Researcher: The target is a formaldehyde-activating enzyme from Actinomycetota, possibly just one domain of it: MATQIGEGSAGSGAEAVRVTTVLGDREGPVGTAWATAIATPSMGHSPFVVVAKPNLPVVPVTLLVPAVGVSDQRHADLTMGAAQAGVAAAVLDLQMDDPDGDHCLIVSVWVDPDADSEEPVFDNTRDATIAALKQGAAGGPWHPNLTAVETPENPRFRRGR

The starting design is a 63-residue minibinder: KRKVTKGKNTITLEIDGKIKTSIPYPDPDDDDDPDDPDGLYAKNKKIMDDIYDKIKDYIEENN

Predicted structure:
């Protein structure tokens, strides 16, 4: 399959959740990224496999990558608990067509560091993930502004007029 | 040094002798029909065996 990349968000204030999804073949570059990410956990947060229930991974096999470094136990519990369940609910609700288990999914989840409520985090993560997956499946250019850039620039380099 | 090990219901990743990641692995005792080649246990086992192999290959190339 072609790689699908989507973005979604849901909720407001401290219960806001933002999601990026990357869906592709397990034997393709997304599968390589999936395995590399879980083998190289980064500082302050570790990717993990999303389950529908203990020892039962969702299909397509899904890696959740926390987008914010986990600095306290409450935020960790919300990310590994309610947000994981929200991602699982989205994958199950969409009934993603992967009968042979040949696809894999990476979900980067940003849970607001000030979040404190399980139910909104679950609901918002589910909704954000559904939106991201639907956007990714729709295709099209997700960075049209790149084609309009004639001369790249950054804070240390700007070509004159 | 990374090491990955496949156990009964968990794939375990160790870094420098310490467990860093525990990955779910299907347990046939949790499935109603684990011998069905088209069933859920067989599908999940194939997926997680493929994932284990990719992690192992990465570790062998980068240890």
């Amino acid at each position: 399959m072609a790689t699908q990349i989507g973005e979604g968000s849901a909720g407001s204030g401290a219960e806001a959740v933002r999601v990026t999804t990357v869906l592709g073949d397990r034997e393709g570059p997304v599968g390589t990224a999936w395995a590399t990410a879980i083998a190289t956990p980064s500082m302050g947060h570790s990717p993990f496999v999303v389950v529908a229930k203990p020892n039962l991974p969702v299909v397509p096999v899904t890696l959740l990558v926390p987008a914010v470094g986990v600095s306290d136990q409450r935020h960790a519990d919300l990310t590994m608990g309610a947000a994981q369940a929200g991602v699982a609910a989205a994958v199950l609700d969409l009934q993603m067509d992967d009968p042979d288990g040949d696809h894999c999914l990476i979900v980067s989840v940003w849970v607001d560091p000030d979040a404190d409520s399980e139910e909104p985090v679950f609901d918002n993560t589910r909704d954000a993930t559904i939106a991201a997956l639907k956007q990714g499946a729709a295709g099209g250019p997700w960075h049209p502004n790149l084609t309009a850039v004639e001369t790249p620039e950054n804070p240390r380099f700007r070509r004159g007029r | 040094k990374r090491k990955v090990t496949k156990g009964k219901n968990t794939i375990t990743l160790e870094i420098d002798g310490k467990i860093k990641t525990s990955i779910p692995y299907p347990d046939p005792d949790d499935d109603d029909d684990p011998d069905d080649p088209d069933g859920l246990y067989a599908k999940n086992k194939k997926i997680m065996d493929d994932i284990y192999d990719k992690i192992k290959d990465y570790i062998e190339e980068n240890n």

How does it sit?

Modeller: Every structure and outcome here is computed, not measured. The binder presents three strands and a helix. From the strands, Leu13, Ile15, Thr21, Ile23 and Pro24 cover a largely nonpolar target surface that includes Ile38, Ala39, Pro41, Val49 and Pro57. The binder's helix runs from Leu40, on target Leu56, past target Arg26 and Trp34, to Tyr58, beside target Thr36 and Thr40.

Researcher: What does I51F do in that helix?

Modeller: Predicted affinity decreases sharply. Ile51 rests against target Trp34, but with phenylalanine there is no reliable pose. The rigid ring may be too bulky for that space.

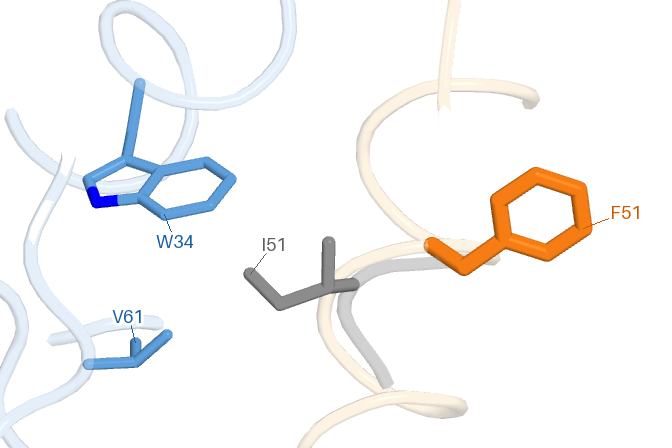
I51F overlaid on the parent's pose near target Trp34 and Val61, with the old side chain gray, the new one orange and target residues blue. Only one of the repeated predictions is pictured each time, with dashes for its possible hydrogen bonds; the text counts only contacts that most of the models share.

Researcher: And D50L, next door?

Modeller: It scores above the starting design and becomes the parent. Asp50 forms a salt bridge with target Arg26, but also lies near the negative Glu27. Leucine gives up the bridge and still lies against Arg26. Relief from the like charge, together with nonpolar contact along the arginine, plausibly outweighs the loss.

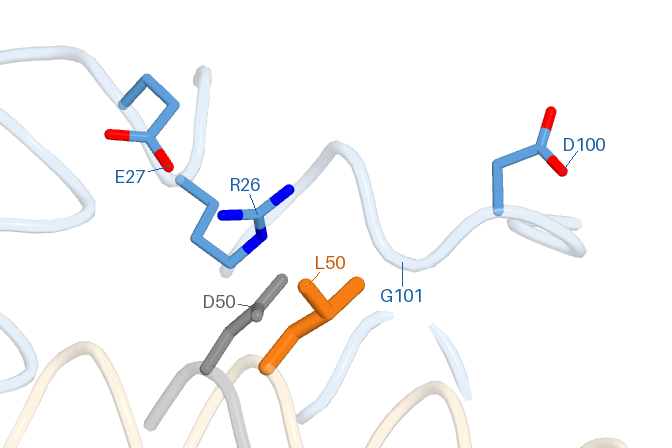
D50L with target Arg26, Glu27, Asp100 and Gly101.

Researcher: What about T21V, in the third strand?

Modeller: This is predicted to be beneficial, and it is carried forward. Thr21 touches target Ile38, while valine reaches Pro41 as well. Replacing a hydroxyl with a methyl keeps the branched shape and probably suits these nonpolar neighbours. Elsewhere, binder Tyr41 and Asn44 gain contact with target Leu56.

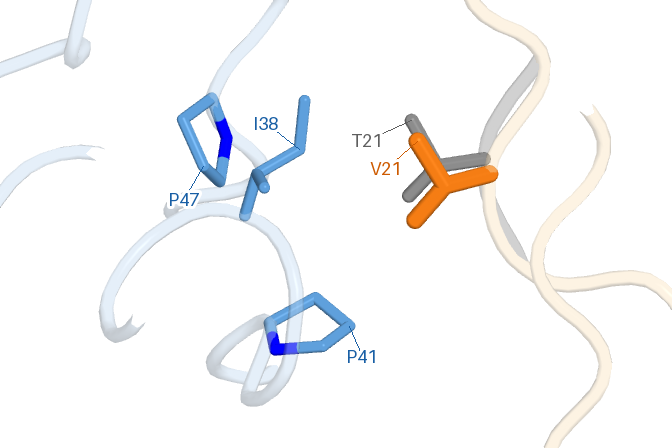
T21V with target Ile38, Pro41 and Pro47.

Researcher: How does N44R compare with that parent?

Modeller: It scores far below. Besides touching target Leu56, the binder's Asn44 hydrogen-bonds to the backbone of Pro57. The mutant cannot be placed with confidence, perhaps because arginine is too long to reproduce that close polar fit.

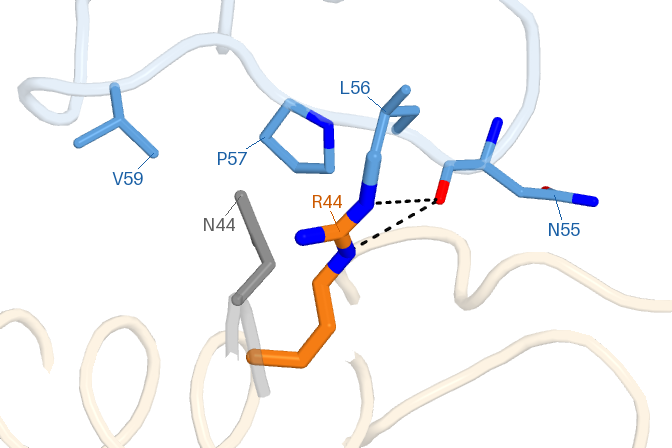
N44R with target Asn55, Leu56, Pro57 and Val59.

Researcher: Back at position 21, what happens with V21A?

Modeller: Predicted affinity is much lower. Alanine keeps target Ile38 but no longer reaches Pro41. Taken with the threonine result, this suggests the site needs both valine's bulk and its nonpolar character.

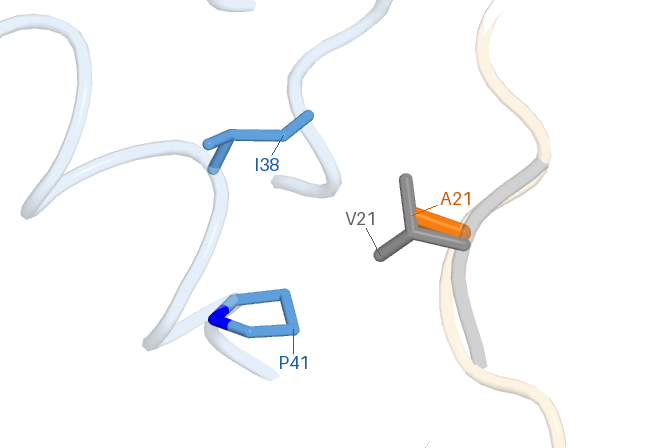
V21A with target Ile38 and Pro41.

Researcher: And L13I, in the second strand?

Modeller: The substitution is predicted to be deleterious. Leu13 contacts target Ala39, whereas isoleucine meets Ile38 instead, and binder Tyr41 loses its contact with target Leu56. The two side chains are the same size, so the position of the branch probably matters.

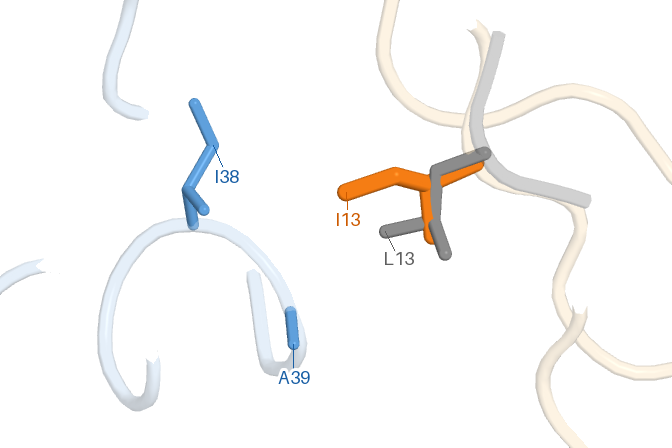
L13I with target Ile38 and Ala39.

Researcher: What does K54V do, further along the helix?

Modeller: Predicted affinity decreases steeply. In the parent, Lys54 hydrogen-bonds to the backbone of target Arg26 and lies against Gly31. Valine is short and has no side-chain donor, which may be why no dependable pose emerges.

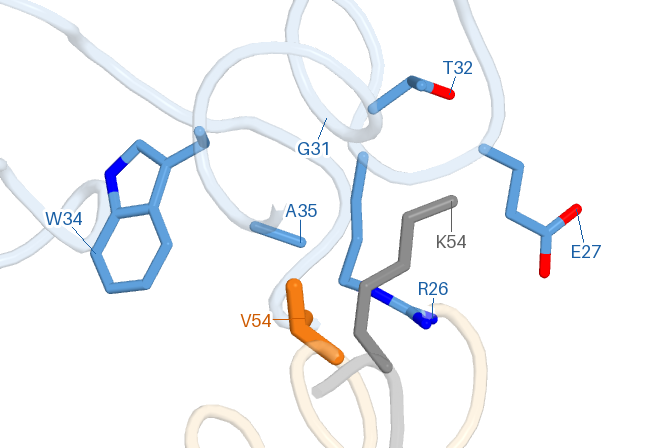
K54V with target Arg26, Glu27, Gly31, Thr32, Trp34 and Ala35.

Researcher: How does I51M fare?

Modeller: Predicted affinity is higher, and this mutant becomes the parent. Ile51 by now touches target Trp34 and Val61. Methionine keeps both and extends to Arg26 and Cys104. Its slender, flexible chain can presumably thread into a space that phenylalanine's ring cannot. Binder Pro26 also picks up contact with target Pro57.

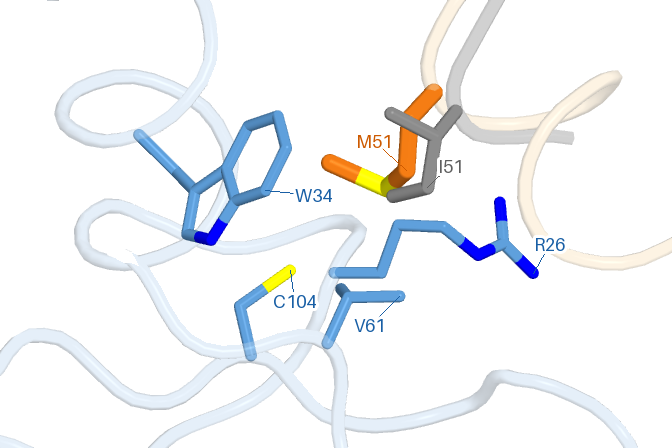
I51M with target Arg26, Trp34, Val61 and Cys104.

Researcher: What about N9Y, in a binder loop?

Modeller: It scores well below the parent. Asn9 sits against target Asn55, while tyrosine trades that contact for a hydrogen bond made through its own backbone. Binder Leu13 loses target Pro41, and binder Tyr41 loses a hydrogen bond to the backbone of target Pro54. The larger residue may shift how the binder sits.

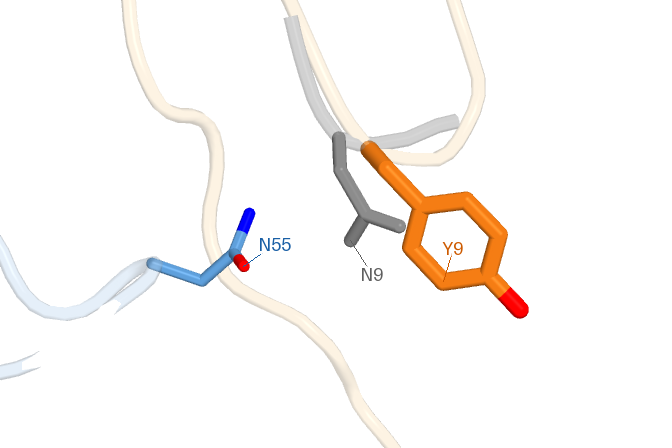
N9Y with target Asn55.

Researcher: And L40F?

Modeller: That is predicted to be strongly deleterious. Leucine and phenylalanine both touch target Leu56, but in the mutant binder Tyr41 loses target Pro54 and Leu56, and binder Pro26 loses target Pro57. The ring seems to preserve its own contact at its neighbours' expense.

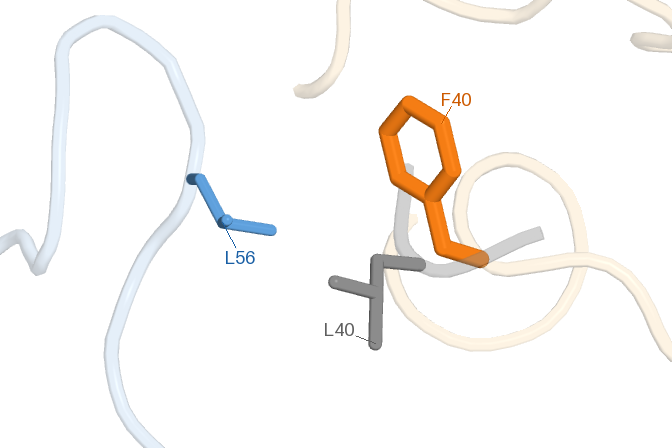
L40F with target Leu56.

Researcher: What happens with K54Q?

Modeller: Predicted affinity is far lower. Glutamine retains the hydrogen bond and the contact with target Arg26, but misses Gly31 and Ala35, which lysine touches in this parent. So the hydrogen bond alone does not seem sufficient. Both glutamine and valine lack lysine's length and its positive charge, and either could matter.

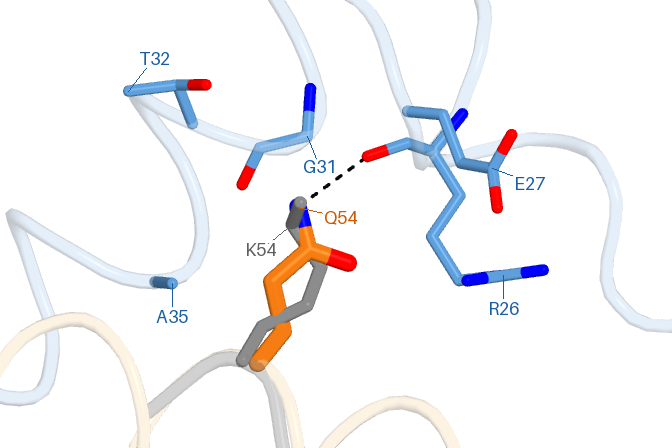
K54Q with target Arg26, Glu27, Gly31, Thr32 and Ala35.

Researcher: How about E61K, near the binder's C-terminus?

Modeller: The mutant scores far below the parent. Neither side chain has a lasting contact with the target, so direct contacts do not explain this. Binder Pro26 and Tyr41 lose their target contacts again, but how a distant charge reversal would cause that is unclear.

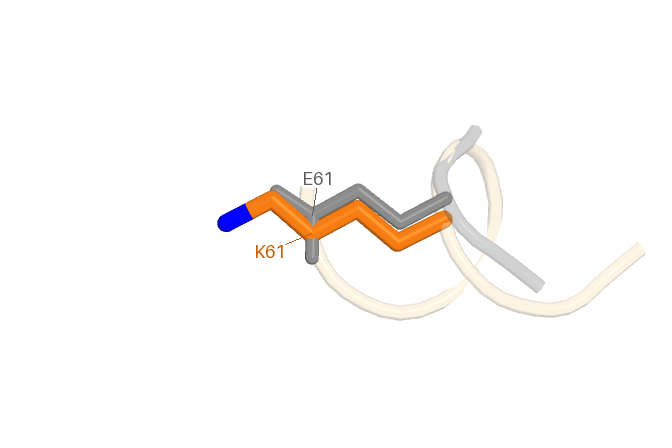
E61K, with no target residue near enough to draw.

Researcher: What does N44M give?

Modeller: A large decrease in predicted affinity. Asn44 again has its contact with target Leu56 and its hydrogen bond to the Pro57 backbone, while the mutant has no trustworthy pose. Methionine and arginine differ in charge but are both longer than asparagine, which points to a need for a compact polar side chain.

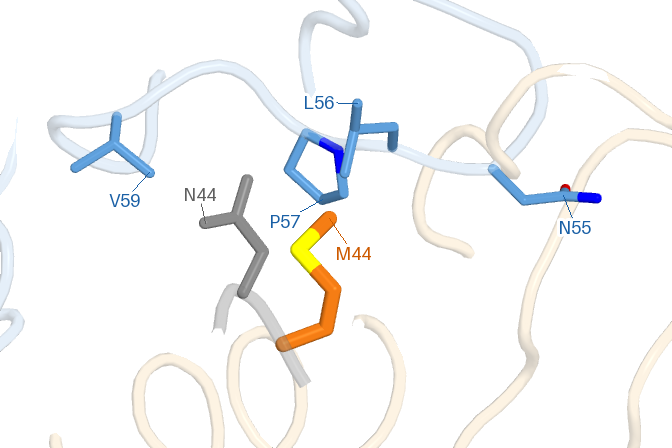
N44M overlaid on the parent's pose near target Asn55, Leu56, Pro57 and Val59.

Researcher: And L40M?

Modeller: Predicted affinity is much lower. Methionine still meets target Leu56, yet binder Tyr41 loses its hydrogen bond, and binder Pro24 and Pro26 lose target Asn55 and Pro57, respectively. As with phenylalanine, being nonpolar is not enough. Leucine's particular shape may keep this region seated.

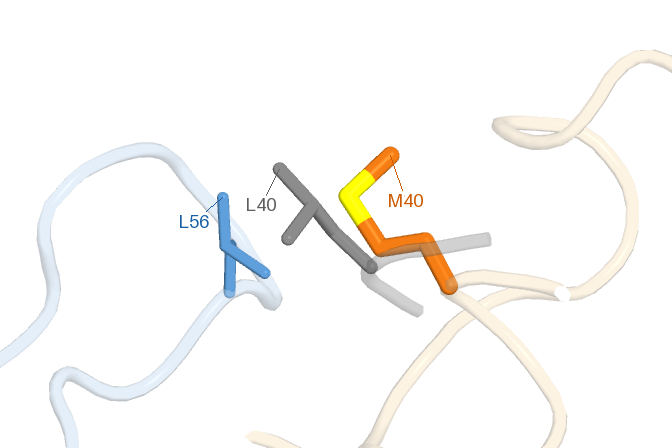
L40M with target Leu56.

Researcher: What about I47R, in the middle of the helix?

Modeller: It scores below the parent. Arginine keeps isoleucine's contacts with target Val59 and Gly101 and adds a hydrogen bond to the backbone of Asp98. However, binder Pro24 comes away from target Asn55 and Pro57. The new bond apparently does not repay that shift, or the cost of putting a charge beside a valine.

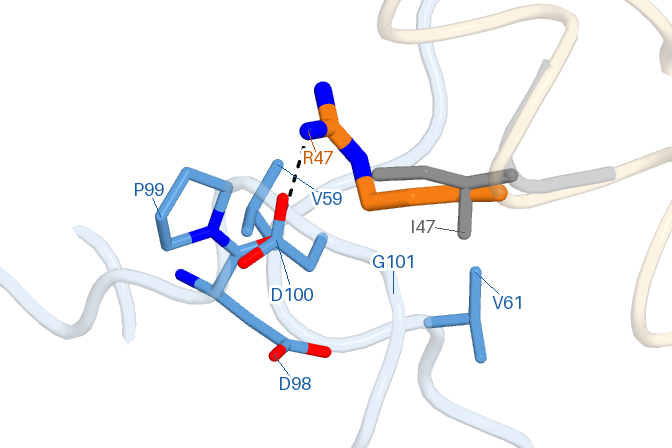
I47R with target Val59, Val61, Asp98, Pro99, Asp100 and Gly101.

Researcher: And P24K, in the third strand?

Modeller: It is predicted to be highly deleterious. Pro24 nestles among target Val49, Val51, Asn55 and Pro57, and lysine keeps only Asn55. Binder Leu13 and Val21 also lose target Pro41. A flexible, charged chain is probably a poor replacement for a compact ring in this mostly nonpolar site.

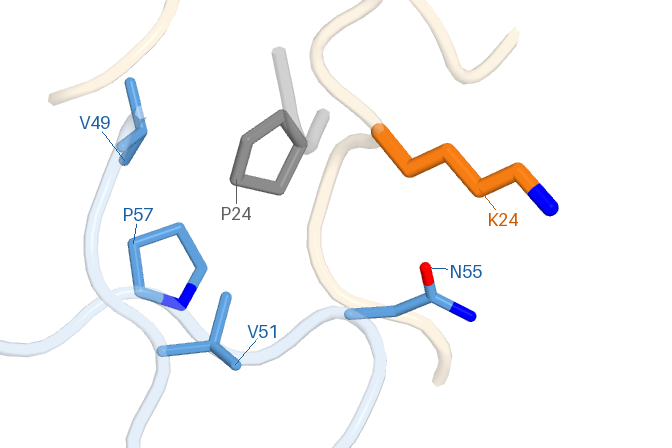
P24K with target Val49, Val51, Asn55 and Pro57.

Researcher: Which design comes out best overall?

Modeller: The one carrying D50L+T21V+I51M, which scores far above the start and has a confidently predicted interface. Its sequence is: KRKVTKGKNTITLEIDGKIKVSIPYPDPDDDDDPDDPDGLYAKNKKIMDLMYDKIKDYIEENN

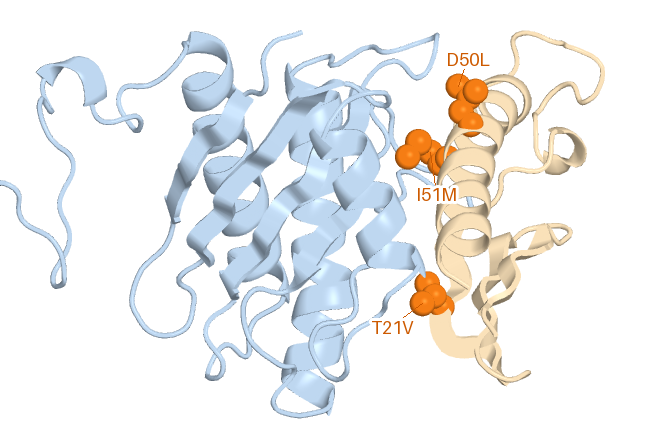
The final complex, with the target pale blue, the binder pale orange and side chains that differ from the start as orange spheres.

Researcher: So what does this target want from a binder?

Modeller: The predictions favor closely fitted nonpolar side chains with a few well-placed polar ones. On the strands, that means Val21 against target Ile38 and Pro41, Leu13 against Ala39 and Pro41, and Pro24 among Val49, Val51 and Pro57. On the helix, they favor Leu40 at target Leu56, Ile47 at Val59, uncharged Leu50 along Arg26, and flexible Met51 reaching Trp34 and Cys104. Short Asn44 and long Lys54 supply hydrogen bonds to the target backbone at Pro57 and Arg26.

The predictions disfavor aromatic rings at binder positions 9, 40 and 51, longer chains at 40 and 44, shorter ones at 21 and 54, and isoleucine at 13. They also argue against aspartate at 50 and positive residues at 24, 47 and 61, although 61 has no steady contact with the target. An extra salt bridge or hydrogen bond need not raise predicted affinity, so judge each one together with the packing around it.